Nanobody variants against a DUF4129 domain-containing protein

An aspartate sits among the small and hydrophobic side chains of a helical surface on the target, a DUF4129 domain-containing protein from Micrococcales. In the starting model, the nanobody's CDR3 loop hydrogen-bonds to it through both side chain and backbone.

The target sequence is: MPAPLPEAVADELTRLVRRWQALPLDQALSFSAPVRALAQQYAAARHPGIPLPDLGPAVLPDQLTVVLYDALAAGDVTPAAAHADLVGLRRTLSARPNAGSRPVE

The starting nanobody is: EVQLLESGGGEVQPGGSLRLSCAASGFTVSKYAMSWYRQAPGKQREWVSTINIVGSTYYAESVKGRFTISRDNAKNTLYLQMSSLRAEDTAVYYCAKSSSSFPAEPDSPELVDYWGQGTLVTVKP

A model of the two together, with the target as the first chain:
Amino acid sequence: MPAPLPEAVADELTRLVRRWQALPLDQALSFSAPVRALAQQYAAARHPGIPLPDLGPAVLPDQLTVVLYDALAAGDVTPAAAHADLVGLRRTLSARPNAGSRPVE
Amino acid sequence: EVQLLESGGGEVQPGGSLRLSCAASGFTVSKYAMSWYRQAPGKQREWVSTINIVGSTYYAESVKGRFTISRDNAKNTLYLQMSSLRAEDTAVYYCAKSSSSFPAEPDSPELVDYWGQGTLVTVKP
């Protein structure tokens, strides 16, 4: 059986999936582009020229998990780069709109 | 073979403008976070700007409002448009390819896997 994900990567993936599942559908759709771009990037080294199937936002976290696992096992991405990518995505999903307020700065 | 070739450096008067280019080969610039760093003589290398795979841009406070990072995917080229140049902008400017596509910290030199050789920008006193 293949080795489990490195702990730091697995923890961030769990946080990302939880945040994703809490999003309303319209927000999950609007944030799909960066998640899909990253999943496609992880898939490309093992499956060049094969586009990641677009199966909607409910499936996208599972697709990301599979391609990330394969990319790490093959050495196509380092654990440090993967961790940075997942933290970056989670921060994007955590951003909050600020309607109409002027900042003090 | 990954290569990053910077150009567009030169001498300019204070308040002037330059556009730096970084022609990339061996990878696709739109698939990785790409950055500019600079190093003035006798100083540590300093982060300037980053663009990630979805086109989000980030700037060091010292250049915000004066510099613009962009890319041209058809030419596989990264740019830095510099305006309102000051003496303290004098440095060698380096193009950097991240191993990450979407880094949480836009200044992450430990994630850079390829550096260009640099192009000198001199802002006359």

That aspartate is target Asp85, and its partners are binder Ser100, Ser101 and Phe102, numbered sequentially along the chain and not by an antibody scheme. CDR3 also reaches target Ala84, Val87 and Arg91, while CDR1 and CDR2 meet another helical stretch carrying target Pro34, Ala37 and Gln41. Every structure and every effect on binding here is computed, not measured. Each trial makes one substitution in the parent sequence, meaning the best design up to that point.

In trial 1, Ala104→Met in CDR3 is predicted to diminish binding. The alanine lies against target Val87 and Arg91, and its backbone hydrogen-bonds to that arginine. With methionine the nanobody cannot be placed reliably, so there are no new contacts to inspect. A long side chain may be hard to accommodate where the loop runs so close to the helix.

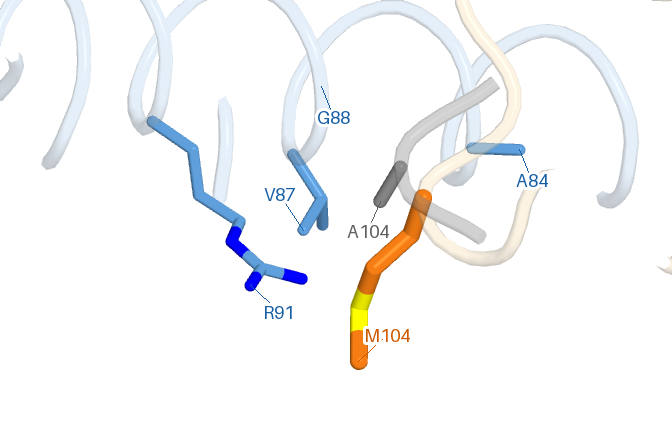
Binder Ala104→Met, with the old side chain in gray, the new one in orange, and target Ala84, Val87, Gly88 and Arg91 in blue. Each close-up shows one of several predicted models, with close polar atoms joined by dashes; some don't hold up in repeat predictions, and the text doesn't count them.

Trial 2, Phe102→Asn, is predicted to diminish binding sharply. This CDR3 ring bridges the two helical stretches, touching target Pro34 on one and Asp85, Gly88, Leu89 and Thr92 on the other. The variant has no dependable bound arrangement, presumably because a small polar amide cannot cover that largely nonpolar patch.

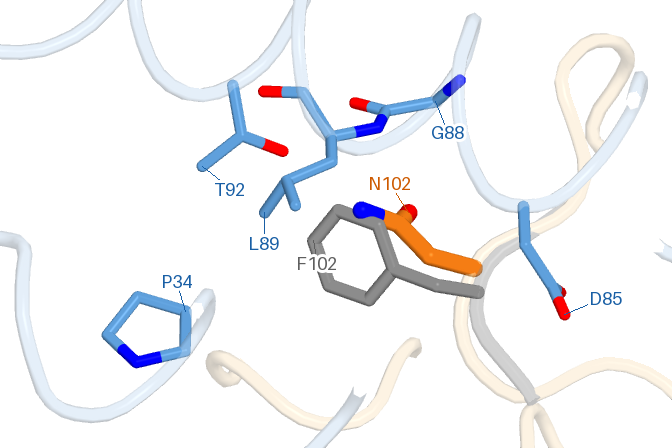
Binder Phe102→Asn with target Pro34, Asp85, Gly88, Leu89 and Thr92.

Ser101→Asp, in trial 3, also greatly diminishes predicted binding. The serine's backbone hydrogen-bonds to target Asp85, whereas the variant's docking is uncertain. The likely trouble is a new carboxylate brought close to the target's own.

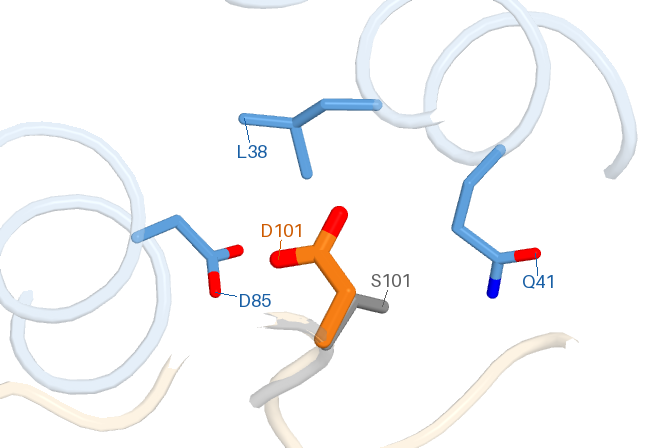
Binder Ser101→Asp laid onto the parent's pose, with target Leu38, Gln41 and Asp85.

Trial 4 makes Lys31→Gln in CDR1, which is predicted to boost binding. Both side chains rest against target Gln41, so the contacts alone do not explain the gain. A shorter, uncharged residue may simply be easier to seat there. Gln31 is carried forward in the parent sequence.

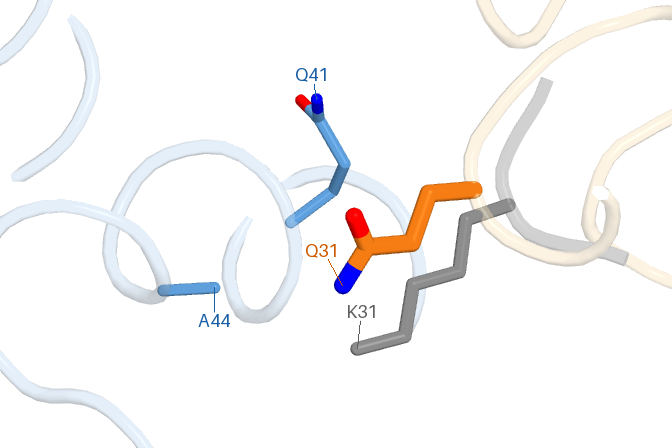
Binder Lys31→Gln with target Gln41 and Ala44.

With Ala104→Gln in trial 5, predicted binding is severely diminished. The alanine still nestles against target Val87 and Arg91 in the parent sequence, but glutamine yields no trustworthy complex. Taken with methionine, this suggests that a long side chain fits poorly whether it is polar or not.

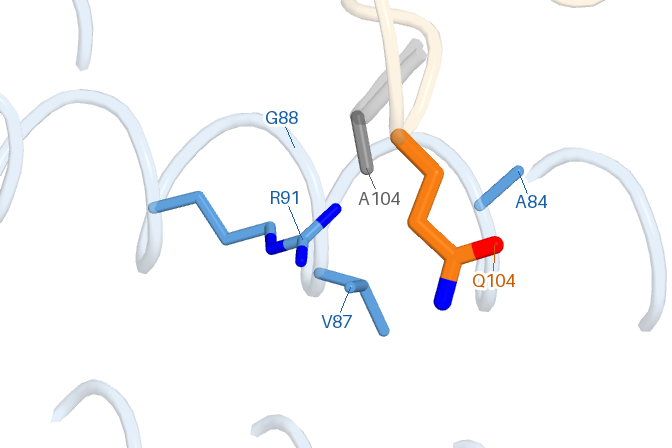
Binder Ala104→Gln with target Ala84, Val87, Gly88 and Arg91.

Trial 6, Gln31→Ala, is predicted to boost binding. Glutamine leans on target Gln41, while alanine only grazes it, so that side-chain contact appears dispensable. The progression from lysine through glutamine to alanine suggests that less bulk lets CDR1 settle more comfortably against the helix. Ala31 becomes part of the parent sequence.

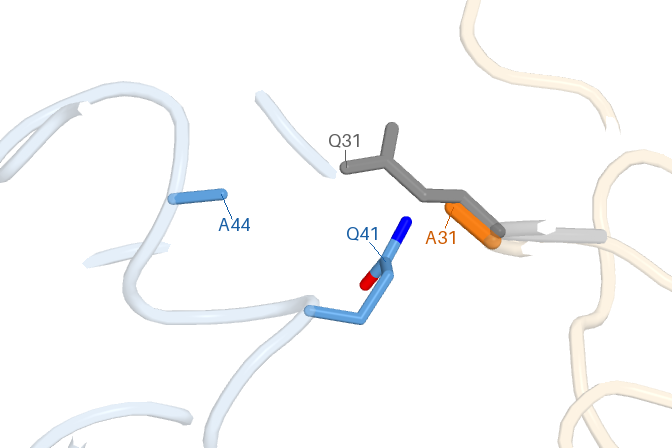
Binder Gln31→Ala with target Gln41 and Ala44.

In trial 7, Leu111→Asn, farther along CDR3, is expected to diminish binding greatly. Leucine covers the methyl group of target Ala84, and with asparagine the binding mode becomes uncertain. A shorter, polar side chain probably cannot reproduce that close hydrophobic fit.

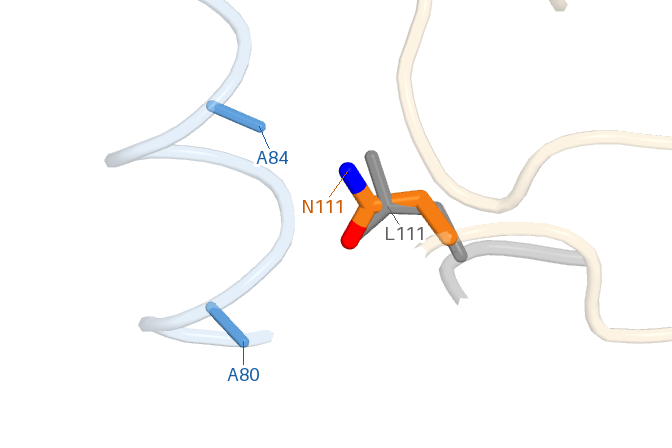
Binder Leu111→Asn with target Ala80 and Ala84.

Ser101→Lys, trial 8, is predicted to diminish binding. Lysine keeps the backbone hydrogen bond to target Asp85 and extends across target Leu38, Gln41 and Tyr42, and binder Ile53 also picks up Leu38. However, the hydrogen bond that binder Tyr32 makes to target Gln41 in the parent sequence disappears. The added packing apparently does not repay the disturbance around Gln41.

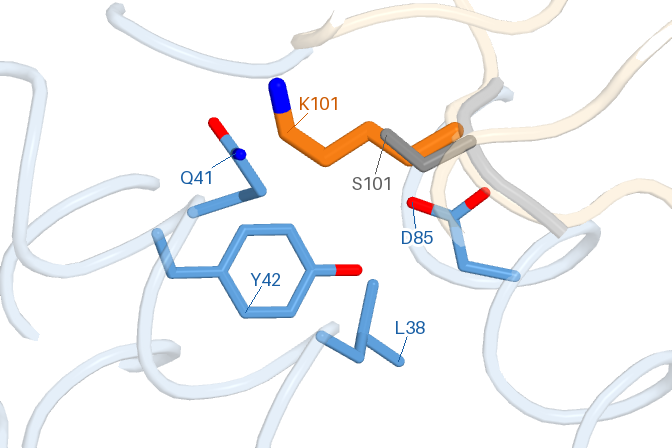
Binder Ser101→Lys with target Leu38, Gln41, Tyr42 and Asp85.

Trial 9 puts Gly55→Ile into CDR2, and predicted binding diminishes. Neither residue holds a consistent contact with the target, although nearby binder Ile53 gains one with target Leu38. The contacts leave the loss unexplained. Glycine may allow a loop conformation that a branched residue strains.

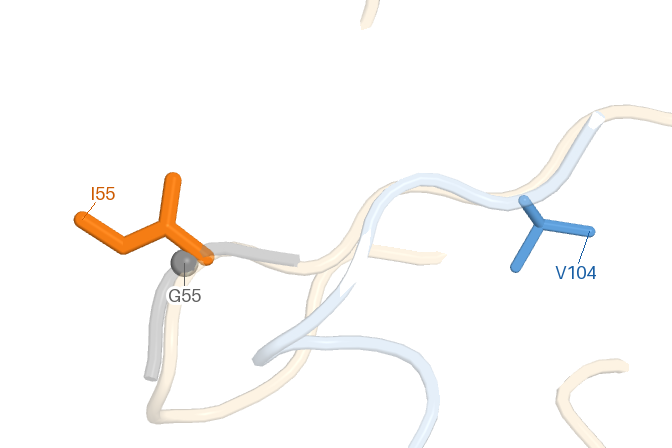
Binder Gly55→Ile with the target's Val104.

For trial 10, Glu105→Tyr in CDR3 is predicted to diminish binding markedly. The glutamate forms a salt bridge with target Arg91, and the tyrosine variant finds no convincing placement. A neutral ring cannot supply the complementary charge, which is the simplest reading, though its bulk could also contribute.

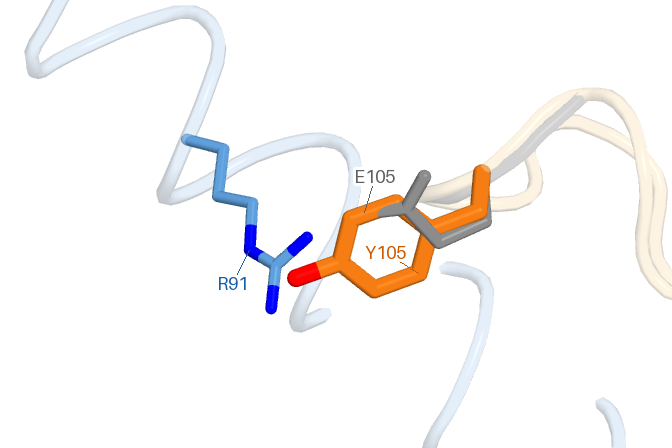
Binder Glu105→Tyr laid onto the parent's pose, with target Arg91.

Gly55→Leu in trial 11 diminishes modelled binding. Like glycine, leucine has no persistent partner on the target, but the interface shifts elsewhere. Binder Phe102 regains packing against target Asp85, while binder Tyr32 loses its hydrogen bond to target Gln41, and binder Ala104 and Leu111 lose their packing against target Arg91 and Ala84, respectively. A bulky residue in this loop may alter how the whole nanobody sits.

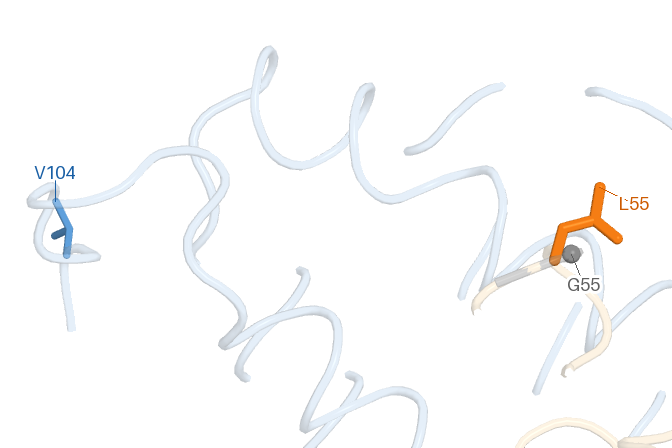
Binder Gly55→Leu with the target's Val104.

Trial 12 repeats Ser101→Asp, now with Ala31 in the parent sequence, and again it is predicted to diminish binding steeply. A complex with a backbone hydrogen bond to target Asp85 gives way to an ill-defined one. The same result in both backgrounds is consistent with local charge repulsion.

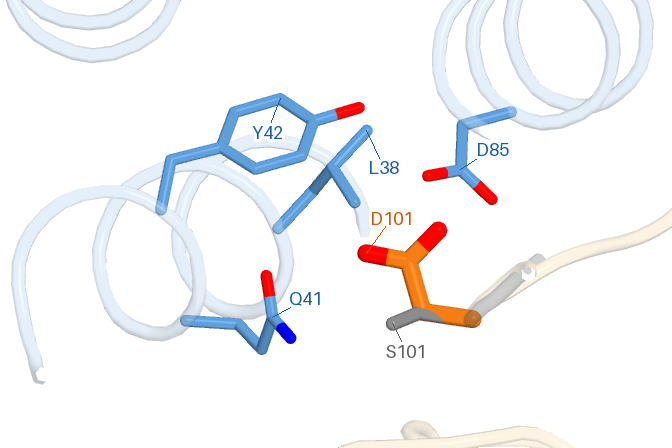
Binder Ser101→Asp laid onto the parent's pose, with target Leu38, Gln41, Tyr42 and Asp85.

In trial 13, Ser99→Lys in CDR3 is predicted to diminish binding substantially. Serine only brushes target Ala81, whereas lysine makes fuller contact with it. That change does not account for so large a loss, though an alanine offers nothing to offset a positive charge brought against it.

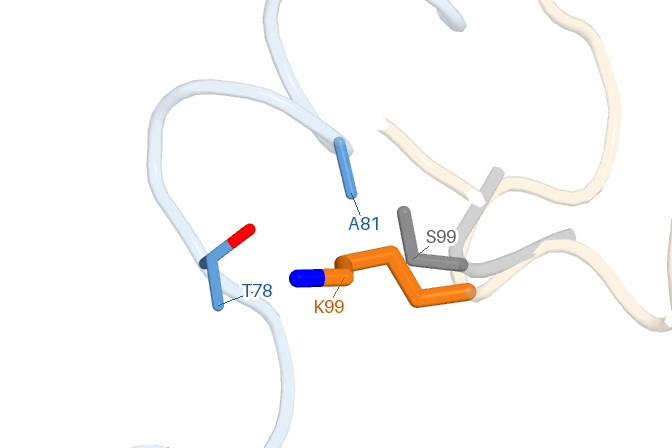
Binder Ser99→Lys with target Thr78 and Ala81.

Ala104→Pro, trial 14, leaves predicted binding essentially unchanged. Where alanine touches target Val87 and Arg91, proline touches target Ala84 and Val87 and makes a backbone hydrogen bond to Arg91. Its compact ring seems to fit where longer side chains do not. With no clear advantage to proline, the parent sequence keeps alanine.

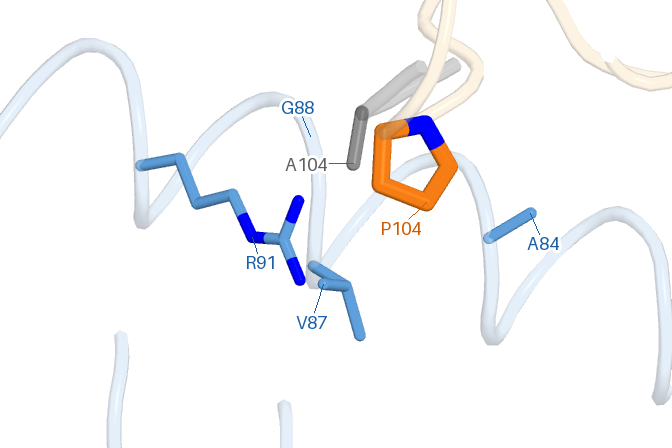
Binder Ala104→Pro with target Ala84, Val87, Gly88 and Arg91.

Trial 15, Ser99→Arg, strongly diminishes predicted binding. Arginine turns the serine's glancing contact with target Ala81 into real packing, but binder Ala104 no longer rests against target Arg91. Lysine and arginine are both long and positive, so either size or charge could be responsible.

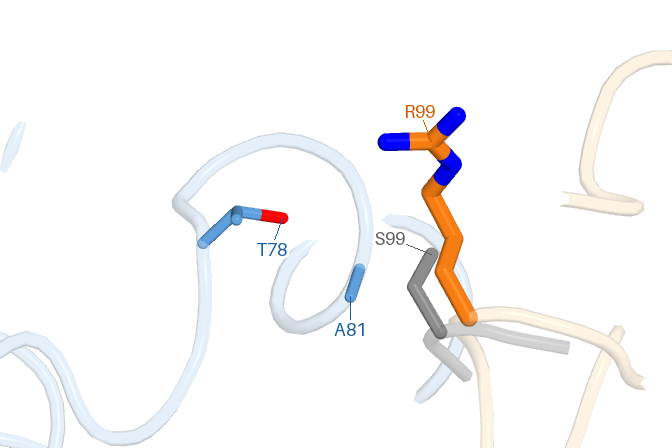
Binder Ser99→Arg with target Thr78 and Ala81.

Ser100→Val in trial 16 is expected to diminish binding sharply. The serine sits against target Ala81 and hydrogen-bonds to target Asp85, while the valine variant cannot be docked with any certainty. Valine removes the hydroxyl and puts a branched hydrocarbon beside the carboxylate, probably depriving it of a polar partner.

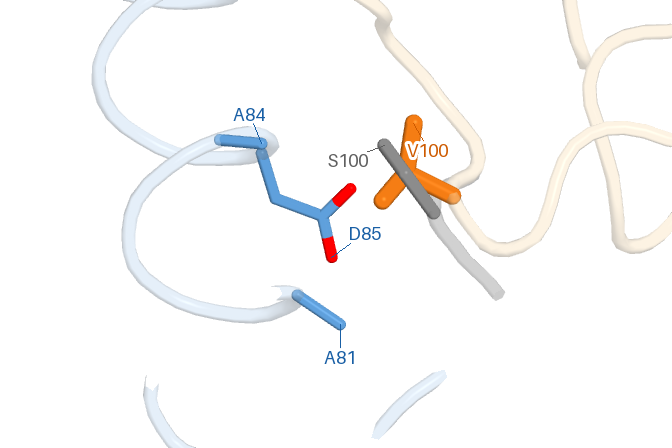
Binder Ser100→Val with target Ala81, Ala84 and Asp85.

In trial 17, Leu111→Ile is predicted to diminish binding greatly. Leucine lies over target Ala84, yet its isomer gives no reliable complex. Since both asparagine and isoleucine fare badly, hydrophobicity alone seems insufficient. The position probably depends on leucine's shape, with its branch set farther from the backbone.

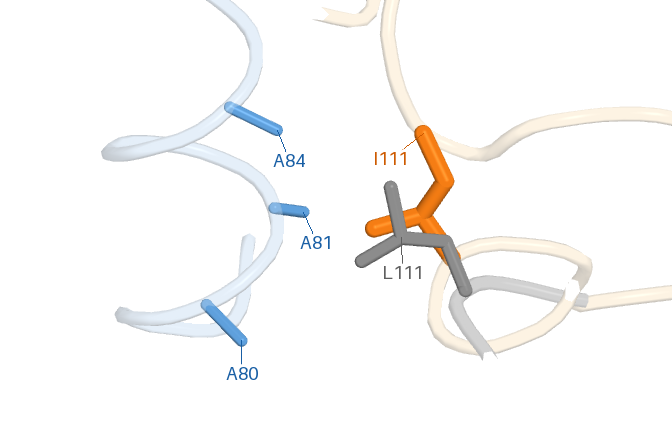
Binder Leu111→Ile with target Ala80, Ala81 and Ala84.

Trial 18 makes Phe102→Tyr, which is predicted to boost binding. The ring retains its contacts with target Pro34, Gly88, Leu89 and Thr92, and the backbone still hydrogen-bonds to target Asp85. Tyrosine adds packing against target Leu38 and a hydrogen bond to Thr92. The gain plausibly comes from keeping the aromatic cover that asparagine lacks while giving the threonine a polar partner. Tyr102 joins the parent sequence.

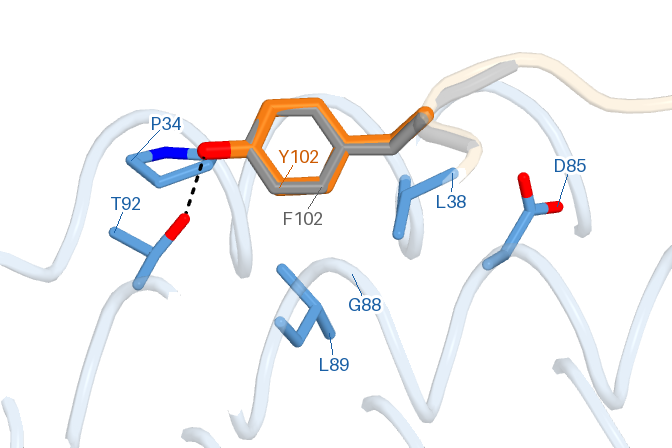
Binder Phe102→Tyr with target Pro34, Leu38, Asp85, Gly88, Leu89 and Thr92.

With Ala104→Leu in trial 19, predicted binding is heavily diminished. Alanine fits against target Val87 and Arg91, but leucine leaves the nanobody's position unresolved. Alongside methionine, glutamine and the tolerated proline, this points to limited room, even for a hydrophobic side chain.

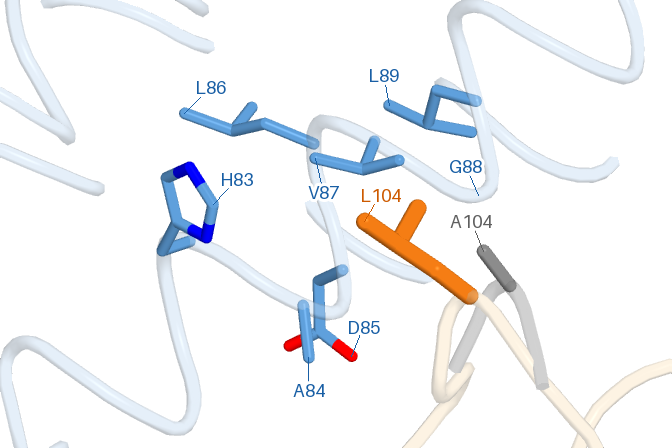
Binder Ala104→Leu laid onto the parent's pose, with target residues His83 through Leu89.

The best design overall carries Lys31→Ala, reached by way of glutamine, and Phe102→Tyr. Together they are predicted to boost binding greatly over the start, and the interface is modelled with confidence.

Its sequence is: EVQLLESGGGEVQPGGSLRLSCAASGFTVSAYAMSWYRQAPGKQREWVSTINIVGSTYYAESVKGRFTISRDNAKNTLYLQMSSLRAEDTAVYYCAKSSSSYPAEPDSPELVDYWGQGTLVTVKP

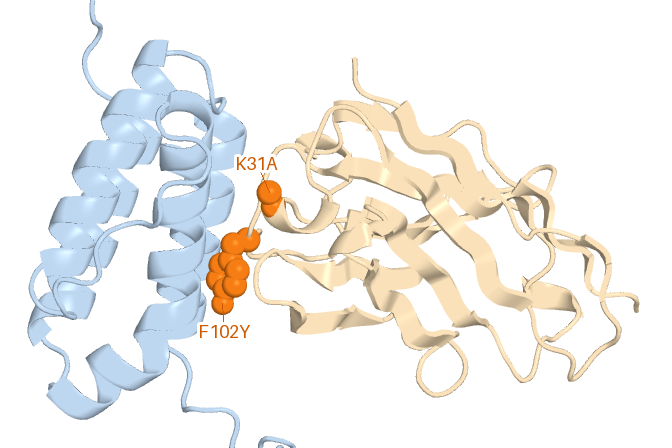
The whole final complex, with the target in pale blue, the binder in pale orange, and the substituted binder side chains Ala31 and Tyr102 as orange spheres.

Against this target, the predictions favor a CDR3 fitted closely to the helix bearing Asp85. That means serine at binder position 100 to hydrogen-bond to the aspartate, with the backbone at positions 101 and 102 bonding to it as well. Binder position 102 does best with an aromatic ring, preferably tyrosine, spanning target Pro34, Leu38, Gly88 and Leu89 and bonding to Thr92. The models also prefer a compact alanine or proline at binder position 104 against target Val87, glutamate at 105 opposite target Arg91, and leucine at 111 over target Ala80 and Ala84. On the other helical stretch, binder Tyr32 hydrogen-bonds to target Gln41, and binder Ile53 and Val54 cover target Ala37 and Pro34, though no trial varies those binder residues.

Around these contacts, the predictions favor small binder residues: alanine at 31, glycine at 55, and serine at 99 and 101. They argue against long basic side chains at 31, 99 or 101, an acid at 101 near target Asp85, extra bulk at 55 or 104, and the β-branched replacements tried at 100 and 111. Several larger side chains touch more of this target and still diminish predicted binding, so added contact alone is a poor reason to keep a substitution.